# Minibinder variants against a Tepidimonas nucleotidyltransferase domain protein

The target is a nucleotidyltransferase domain protein from Tepidimonas.

Target sequence: MLGAVLRYEVESMDRDDILDTLRRQRALLAERFGVRAIALFGSQARGDATPSSDIDLLVELDPAHRTLRNYFQLRDHLQQALGSPVDMSTPDALKPAIRHRVQSEAIYA

Starting binder sequence: DIFEIFTEAEERILFELLQELARDPGQSRPVAADVRDEFKRAAENGDANAFENIRAFLLERIARARQ

All structures and binding effects here come from computer predictions of the complex, not from measurements.

## 1. Positions 4 and 19

Changing the binder's E to H at position 4, in the N-terminal loop, and Q to R at position 19, in helix 1, is predicted to be neutral. Neither this mutant nor the starting binder can be placed reliably on the target, so there are no contacts to compare. The starting sequence remains the working design.

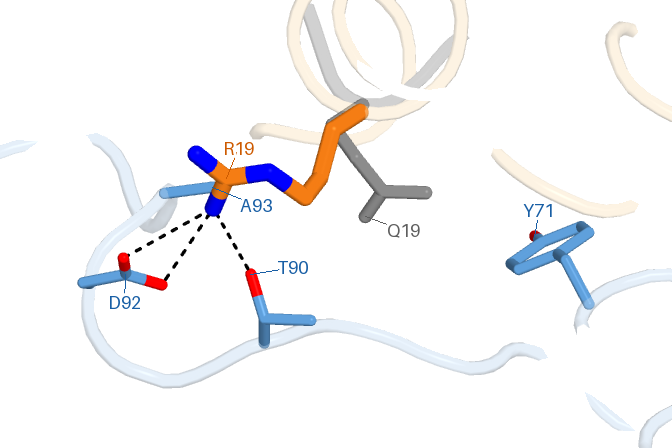
Q to R at position 19 beside target Y71, T90, D92 and A93, with the old side chain gray, the new one orange and target residues blue. The close-ups each come from a single predicted structure, whose polar contacts are dashed; only those that persist from model to model count as bonds in the text.

## 2. Position 3

F to L at position 3 scores below the working design. The loop keeps a hydrophobic side chain but loses its aromatic ring. With both poses uncertain, the drop cannot be traced to a contact.

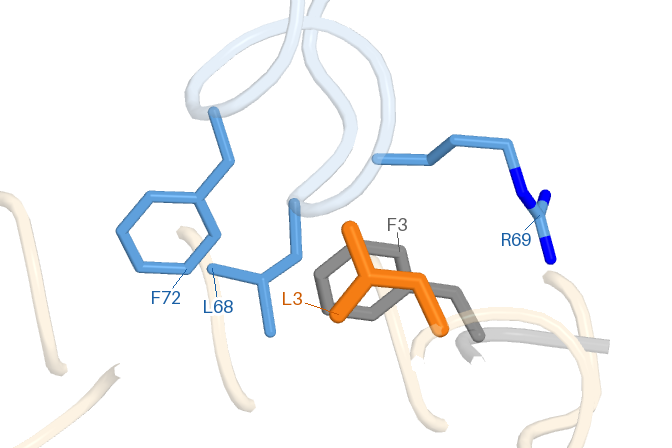
F to L at position 3, with target L68, R69 and F72.

## 3. Positions 1 and 32

D to Y at position 1, together with A to W at position 32, is predicted to impair binding. This puts large aromatics at the N-terminus and in helix 2. There is still no dependable pose, and either mutation could be responsible.

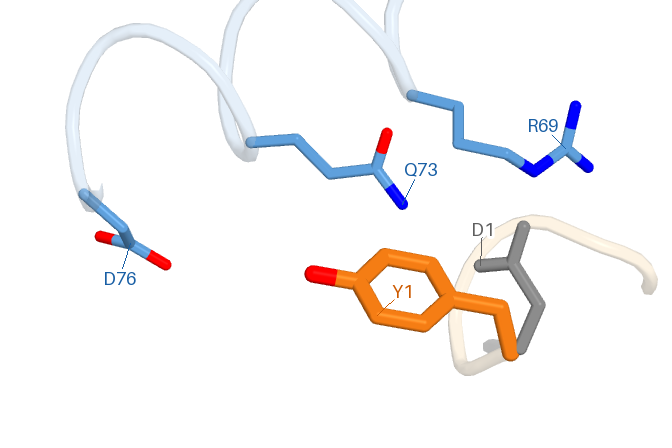
D to Y at position 1, with target R69, Q73 and D76.

## 4. Position 19

Q to I at position 19 scores about level with the working design and is not kept. Swapping an amide for a branched hydrophobic group in helix 1 leaves the binder's placement unresolved.

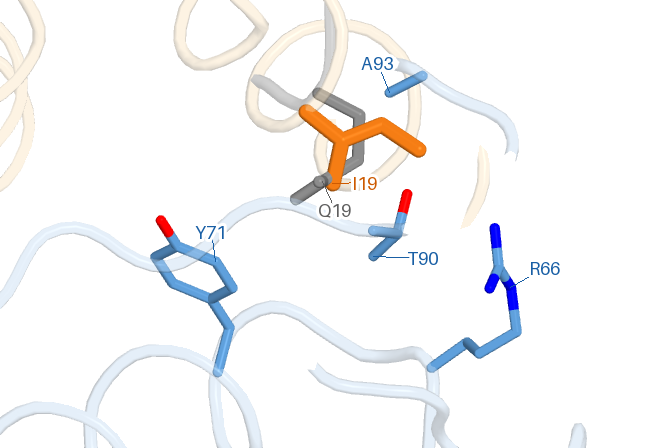
Q to I at position 19, with target R66, Y71, T90 and A93.

## 5. Position 39

F to V at position 39, in helix 2, is predicted to improve binding greatly. The complex now has a well-defined pose, yet V39 itself only grazes target L68, too little contact to explain the gain. One inference is that the bulky phenylalanine interferes with helix packing or with the approach to L68, while valine stays hydrophobic and leaves room. This mutant becomes the working design.

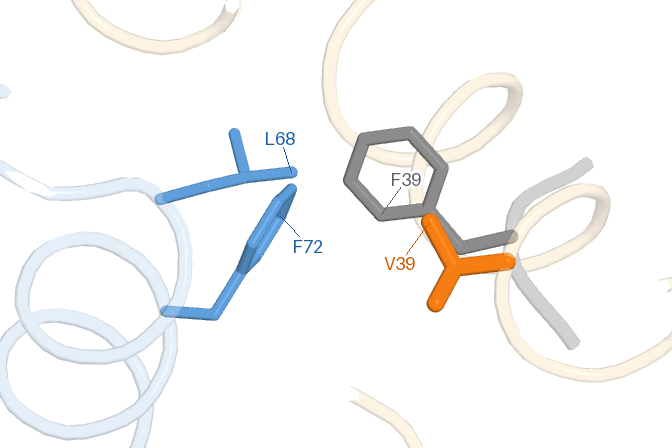
F to V at position 39, with target L68 and F72.

## 6. Position 11

E to K at position 11, in helix 1, is predicted to be strongly deleterious. E11 lies against target T67, L68 and R69, makes a backbone-to-backbone hydrogen bond with L68, and engages R69 through both a hydrogen bond to its backbone and a salt bridge. With lysine, the pose becomes uncertain. Its side chain cannot accept a hydrogen bond and would bring positive charge toward R69, which probably explains the loss.

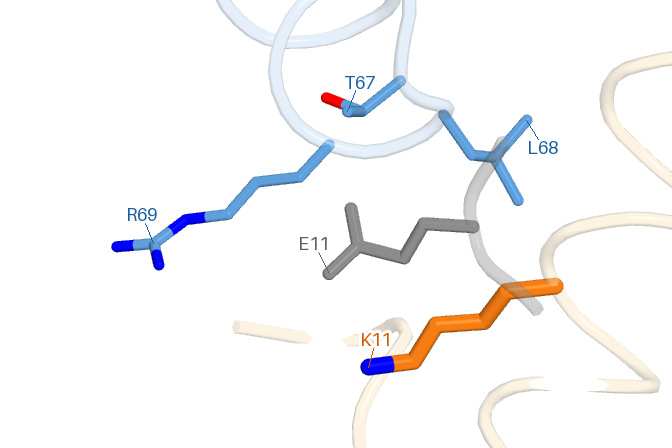
E to K at position 11, with target T67, L68 and R69.

## 7. Position 1

D to E at position 1 is predicted to be neutral and is not carried forward. D1 rests on target R69 and forms a salt bridge with it, whereas the longer glutamate finds no consistent partner. This suggests that the terminal salt bridge contributes little.

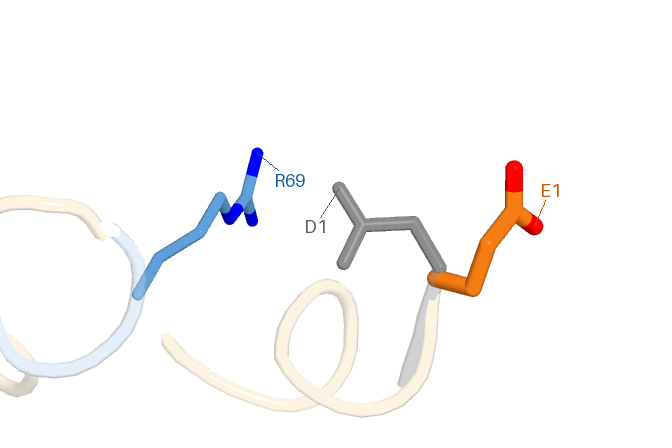
D to E at position 1, with target R69.

## 8. Position 25

P to T at position 25, at the end of helix 1, scores above the working design and is kept. P25 sits against target F41 and I98, while T25 merely brushes target K95. The new contacts appear nearby: binder R23 meets target L94, binder S28 hydrogen-bonds to the backbone of target M88, and the backbone of binder R29 hydrogen-bonds to target D87. Removing the rigid proline may let the junction between the helices settle against the target's strand.

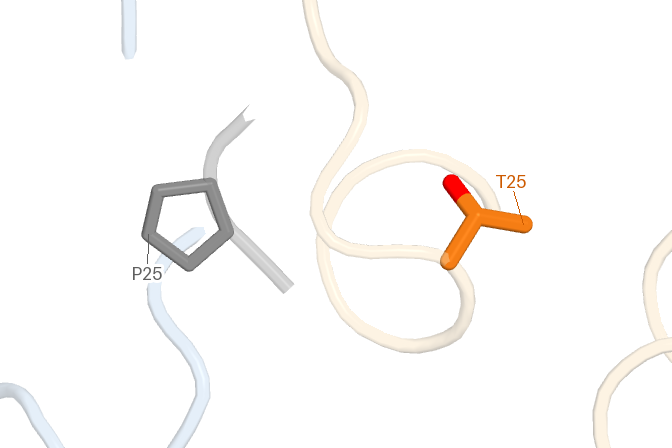
P to T at position 25, with the old binder superimposed on the new pose.

## 9. Position 14

L to P at position 14 scores far below the working design. L14 makes hydrophobic contact with target L68, and the mutant has no reliable pose. Proline lacks the backbone NH that a helix needs, so it likely disrupts helix 1 as well as removing that contact.

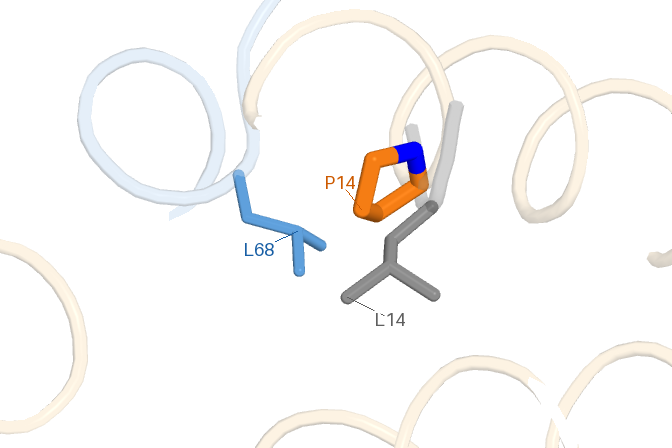
L to P at position 14, with target L68.

## 10. Positions 32 and 36

A to W at position 32 plus R to L at position 36, both in helix 2, is predicted to impair binding. Both positions keep touching target F72, and W32 also reaches target Y71 and R75. L36 removes a positive charge near R75 but gives up the salt bridge to target D76.

Elsewhere, binder F6 gains contact with target L68, but binder L18 leaves Y71 and F72, and binder R29 loses its backbone hydrogen bond to target D87. Tryptophan may wedge the surfaces apart, or the missing salt bridge may matter more; the pair cannot separate these explanations.

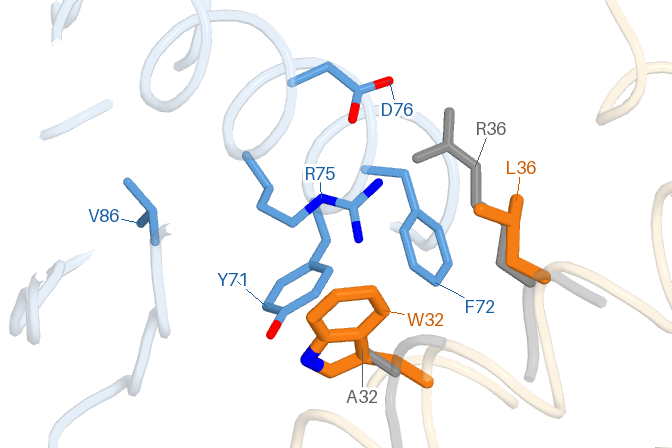
A to W at position 32 and R to L at position 36, with target Y71, F72, R75, D76 and V86.

## 11. Position 3

F to Q at position 3 is predicted to be deleterious. F3 covers target L68, R69 and F72 and makes a backbone hydrogen bond to R69, while glutamine retains only the packing against R69. Binder D1 also loses its hold on R69, and binder E11 trades packing against L68 for a hydrogen bond to its backbone. Since leucine also scored lower here, though in a binder of uncertain pose, the patch seems to prefer a broad aromatic ring.

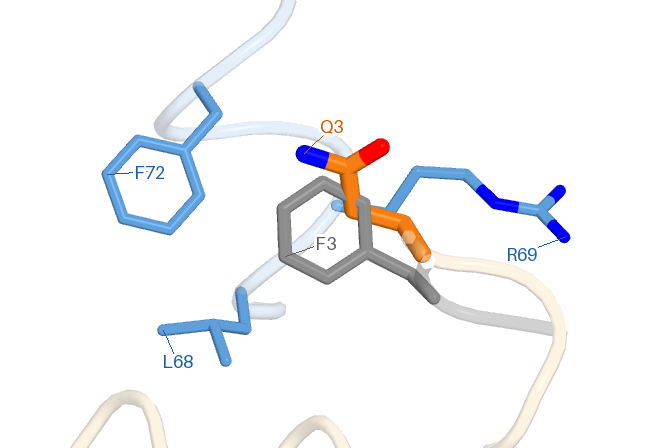
F to Q at position 3, with target L68, R69 and F72.

## 12. Positions 15 and 32

Combining F to D at position 15 with A to W at position 32 is predicted to impair binding severely. In the working design, F15 in helix 1 nestles among target L61, R66, T67 and Y71, and A32 touches target F72. The mutant cannot be placed with confidence. Burying a short, charged aspartate could be costly, but W32 appears in two other lower-scoring mutants, so neither mutation can take the blame alone.

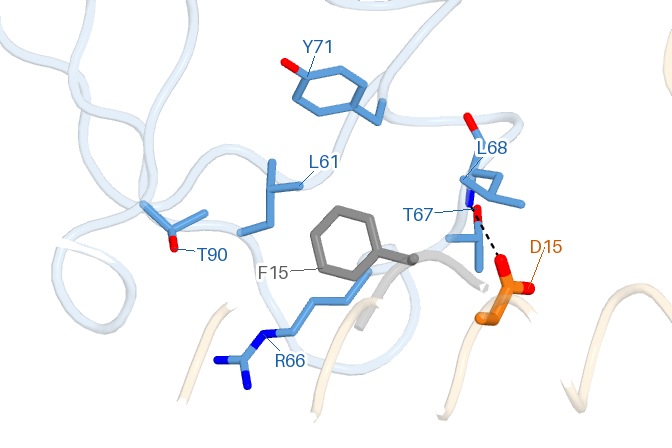
F to D at position 15, with target L61, R66, T67, L68, Y71 and T90.

## 13. Position 24

D to W at position 24 leaves predicted binding about the same and is not kept. Near the end of helix 1, both residues only skim target K95, and binder R23 loses its contact with target L94. The large ring apparently finds no pocket to fill.

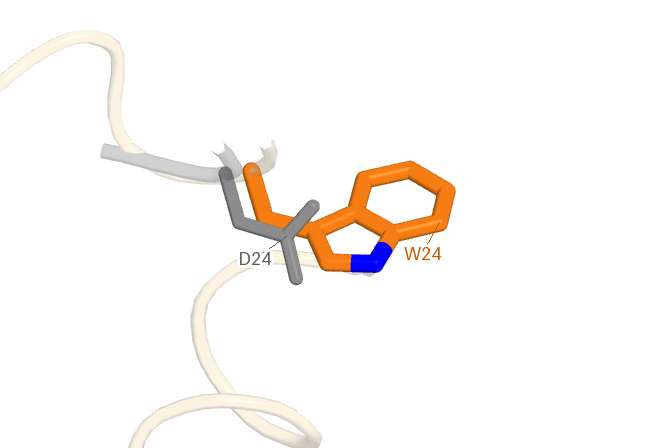
D to W at position 24 of the binder.

## 14. Position 8

E to S at position 8, early in helix 1, is predicted to be neutral, so E8 stays. Glutamate makes only glancing contact with target A64 and T67, and serine has no lasting contact. Binder R23 picks up target P96, while binder E11 loses its packing against target L68. Position 8 looks peripheral.

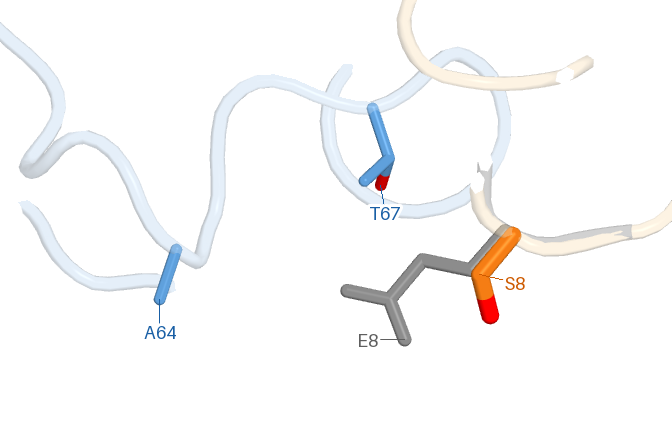
E to S at position 8, with target A64 and T67.

## 15. Positions 12 and 19

The mutant with R to K at position 12 and Q to D at position 19 scores below the working design. In helix 1, R12 hydrogen-bonds to the backbone of target P63 and A64 and lies against A64 and T67; lysine keeps only T67. D19 preserves the hydrogen bond to target T90, shifts its packing from target A93 to T90, and adds a salt bridge with target R66. Binder S28 also gains a backbone hydrogen bond to target D87. Losing arginine's hydrogen bonds may outweigh these gains, but neither mutation is tested alone.

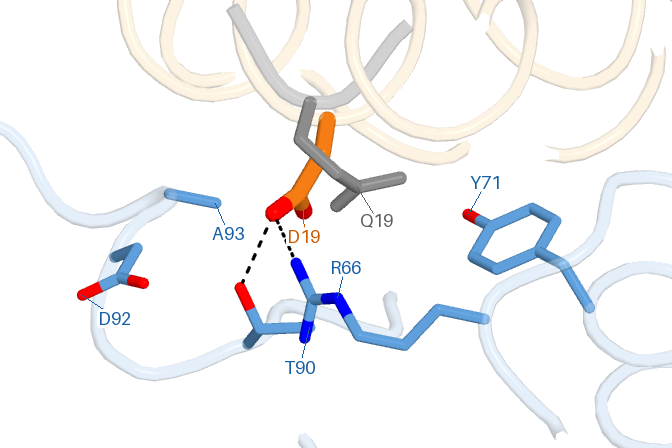
Q to D at position 19, with target R66, Y71, T90, D92 and A93.

## 16. Position 36

R to K at position 36 scores on a par with the working design, which keeps R36. Lysine reproduces the contact with target F72 and the salt bridge with target D76, and likewise sits near the positive target R75. Either long, basic side chain seems to serve.

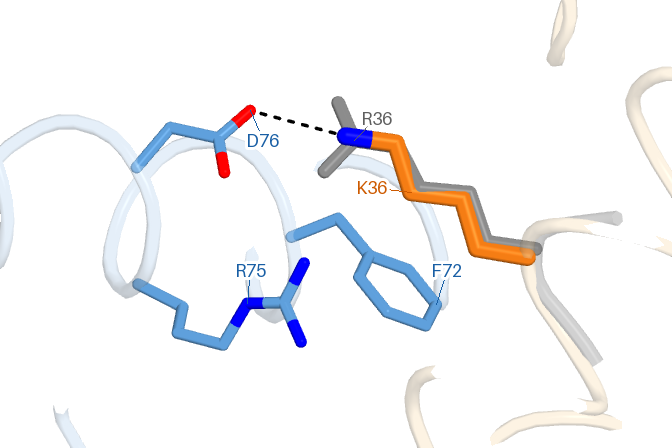
R to K at position 36, with target F72, R75 and D76.

## 17. Positions 15 and 22

F to E at position 15 with A to M at position 22, both in helix 1, is predicted to be neutral and is not adopted. E15 keeps target R66 and T67 and adds L68, but loses L61 and Y71. Where A22 scarcely reaches target A93, M22 lies against Y71. Binder E16 loses both its salt bridge with R66 and its unfavorable proximity to target D92. Methionine may compensate by covering Y71; at least in this combination, position 15 need not be aromatic.

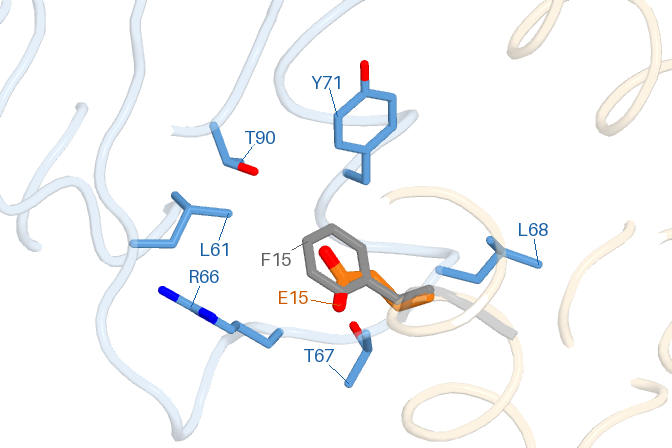
F to E at position 15, with target L61, R66, T67, L68, Y71 and T90.

## 18. Positions 11 and 24

E to N at position 11 with D to A at position 24 is predicted to be beneficial, and both mutations are kept. N11 retains the contact with target T67 and the hydrogen bonds to the backbone of target L68 and R69, while giving up the salt bridge and the packing against those two residues. A24 gains a backbone hydrogen bond to target K95.

Binder E4 now forms a salt bridge with R69, binder D1 hydrogen-bonds to target Q73, and binder F15 reaches L68. Meanwhile, binder F3 loses its backbone hydrogen bond to R69, and binder R23 leaves target L94. Either mutation could drive the gain, but position 11 appears not to require a negative charge.

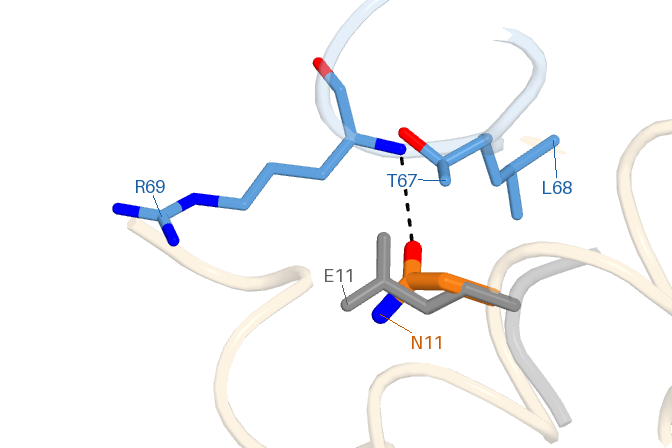
E to N at position 11, with target T67, L68 and R69.

## The final design and what the target favors

The best design in the series scores far above the start and has a confidently predicted interface. It carries E to N at position 11, D to A at position 24, P to T at position 25 and F to V at position 39.

Final binder sequence: DIFEIFTEAENRILFELLQELARATGQSRPVAADVRDEVKRAAENGDANAFENIRAFLLERIARARQ

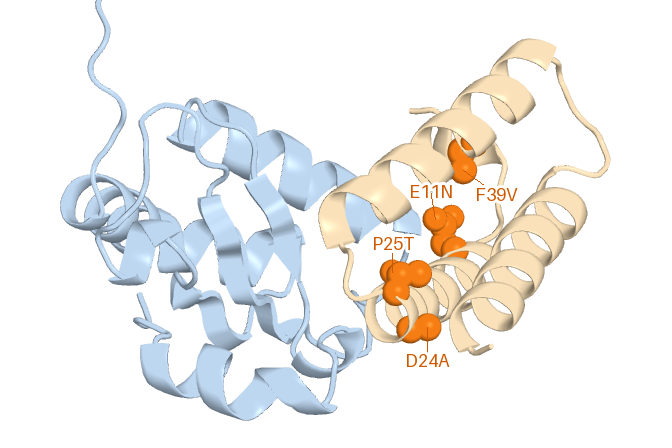
The whole final complex, with the target pale blue, the binder pale orange and side chains that differ from the start as orange spheres.

The predictions favor hydrophobic cover for target L68, Y71 and F72, supplied by binder F3, L14, F15, L18, A32 and V35. Phenylalanine is preferred at position 3, while position 15 tolerates glutamate when paired with M22. At position 39, compact valine is strongly favored over phenylalanine despite making little direct contact.

Around that patch, the favored binder has matching polar groups. Position 11 appears to need a hydrogen-bond acceptor for the backbone of target R69, and acidic D1 and E4 pair with that arginine's charge, though the D1 contact seems dispensable. Arginine or lysine at position 36 meets target D76, and binder R12 and Q19 are favored over the lysine and aspartate pair. Threonine is preferred to proline at position 25, probably because it helps binder S28 and R29 reach the target strand at D87 and M88. Positions 8 and 24 look more permissive.

The predictions argue against lysine at position 11, proline within helix 1, and trading F3 for leucine or glutamine. They also suggest caution with tryptophan at position 32, aspartate at position 15 and leucine at position 36, although these score lower only as parts of double mutants and are never tested alone.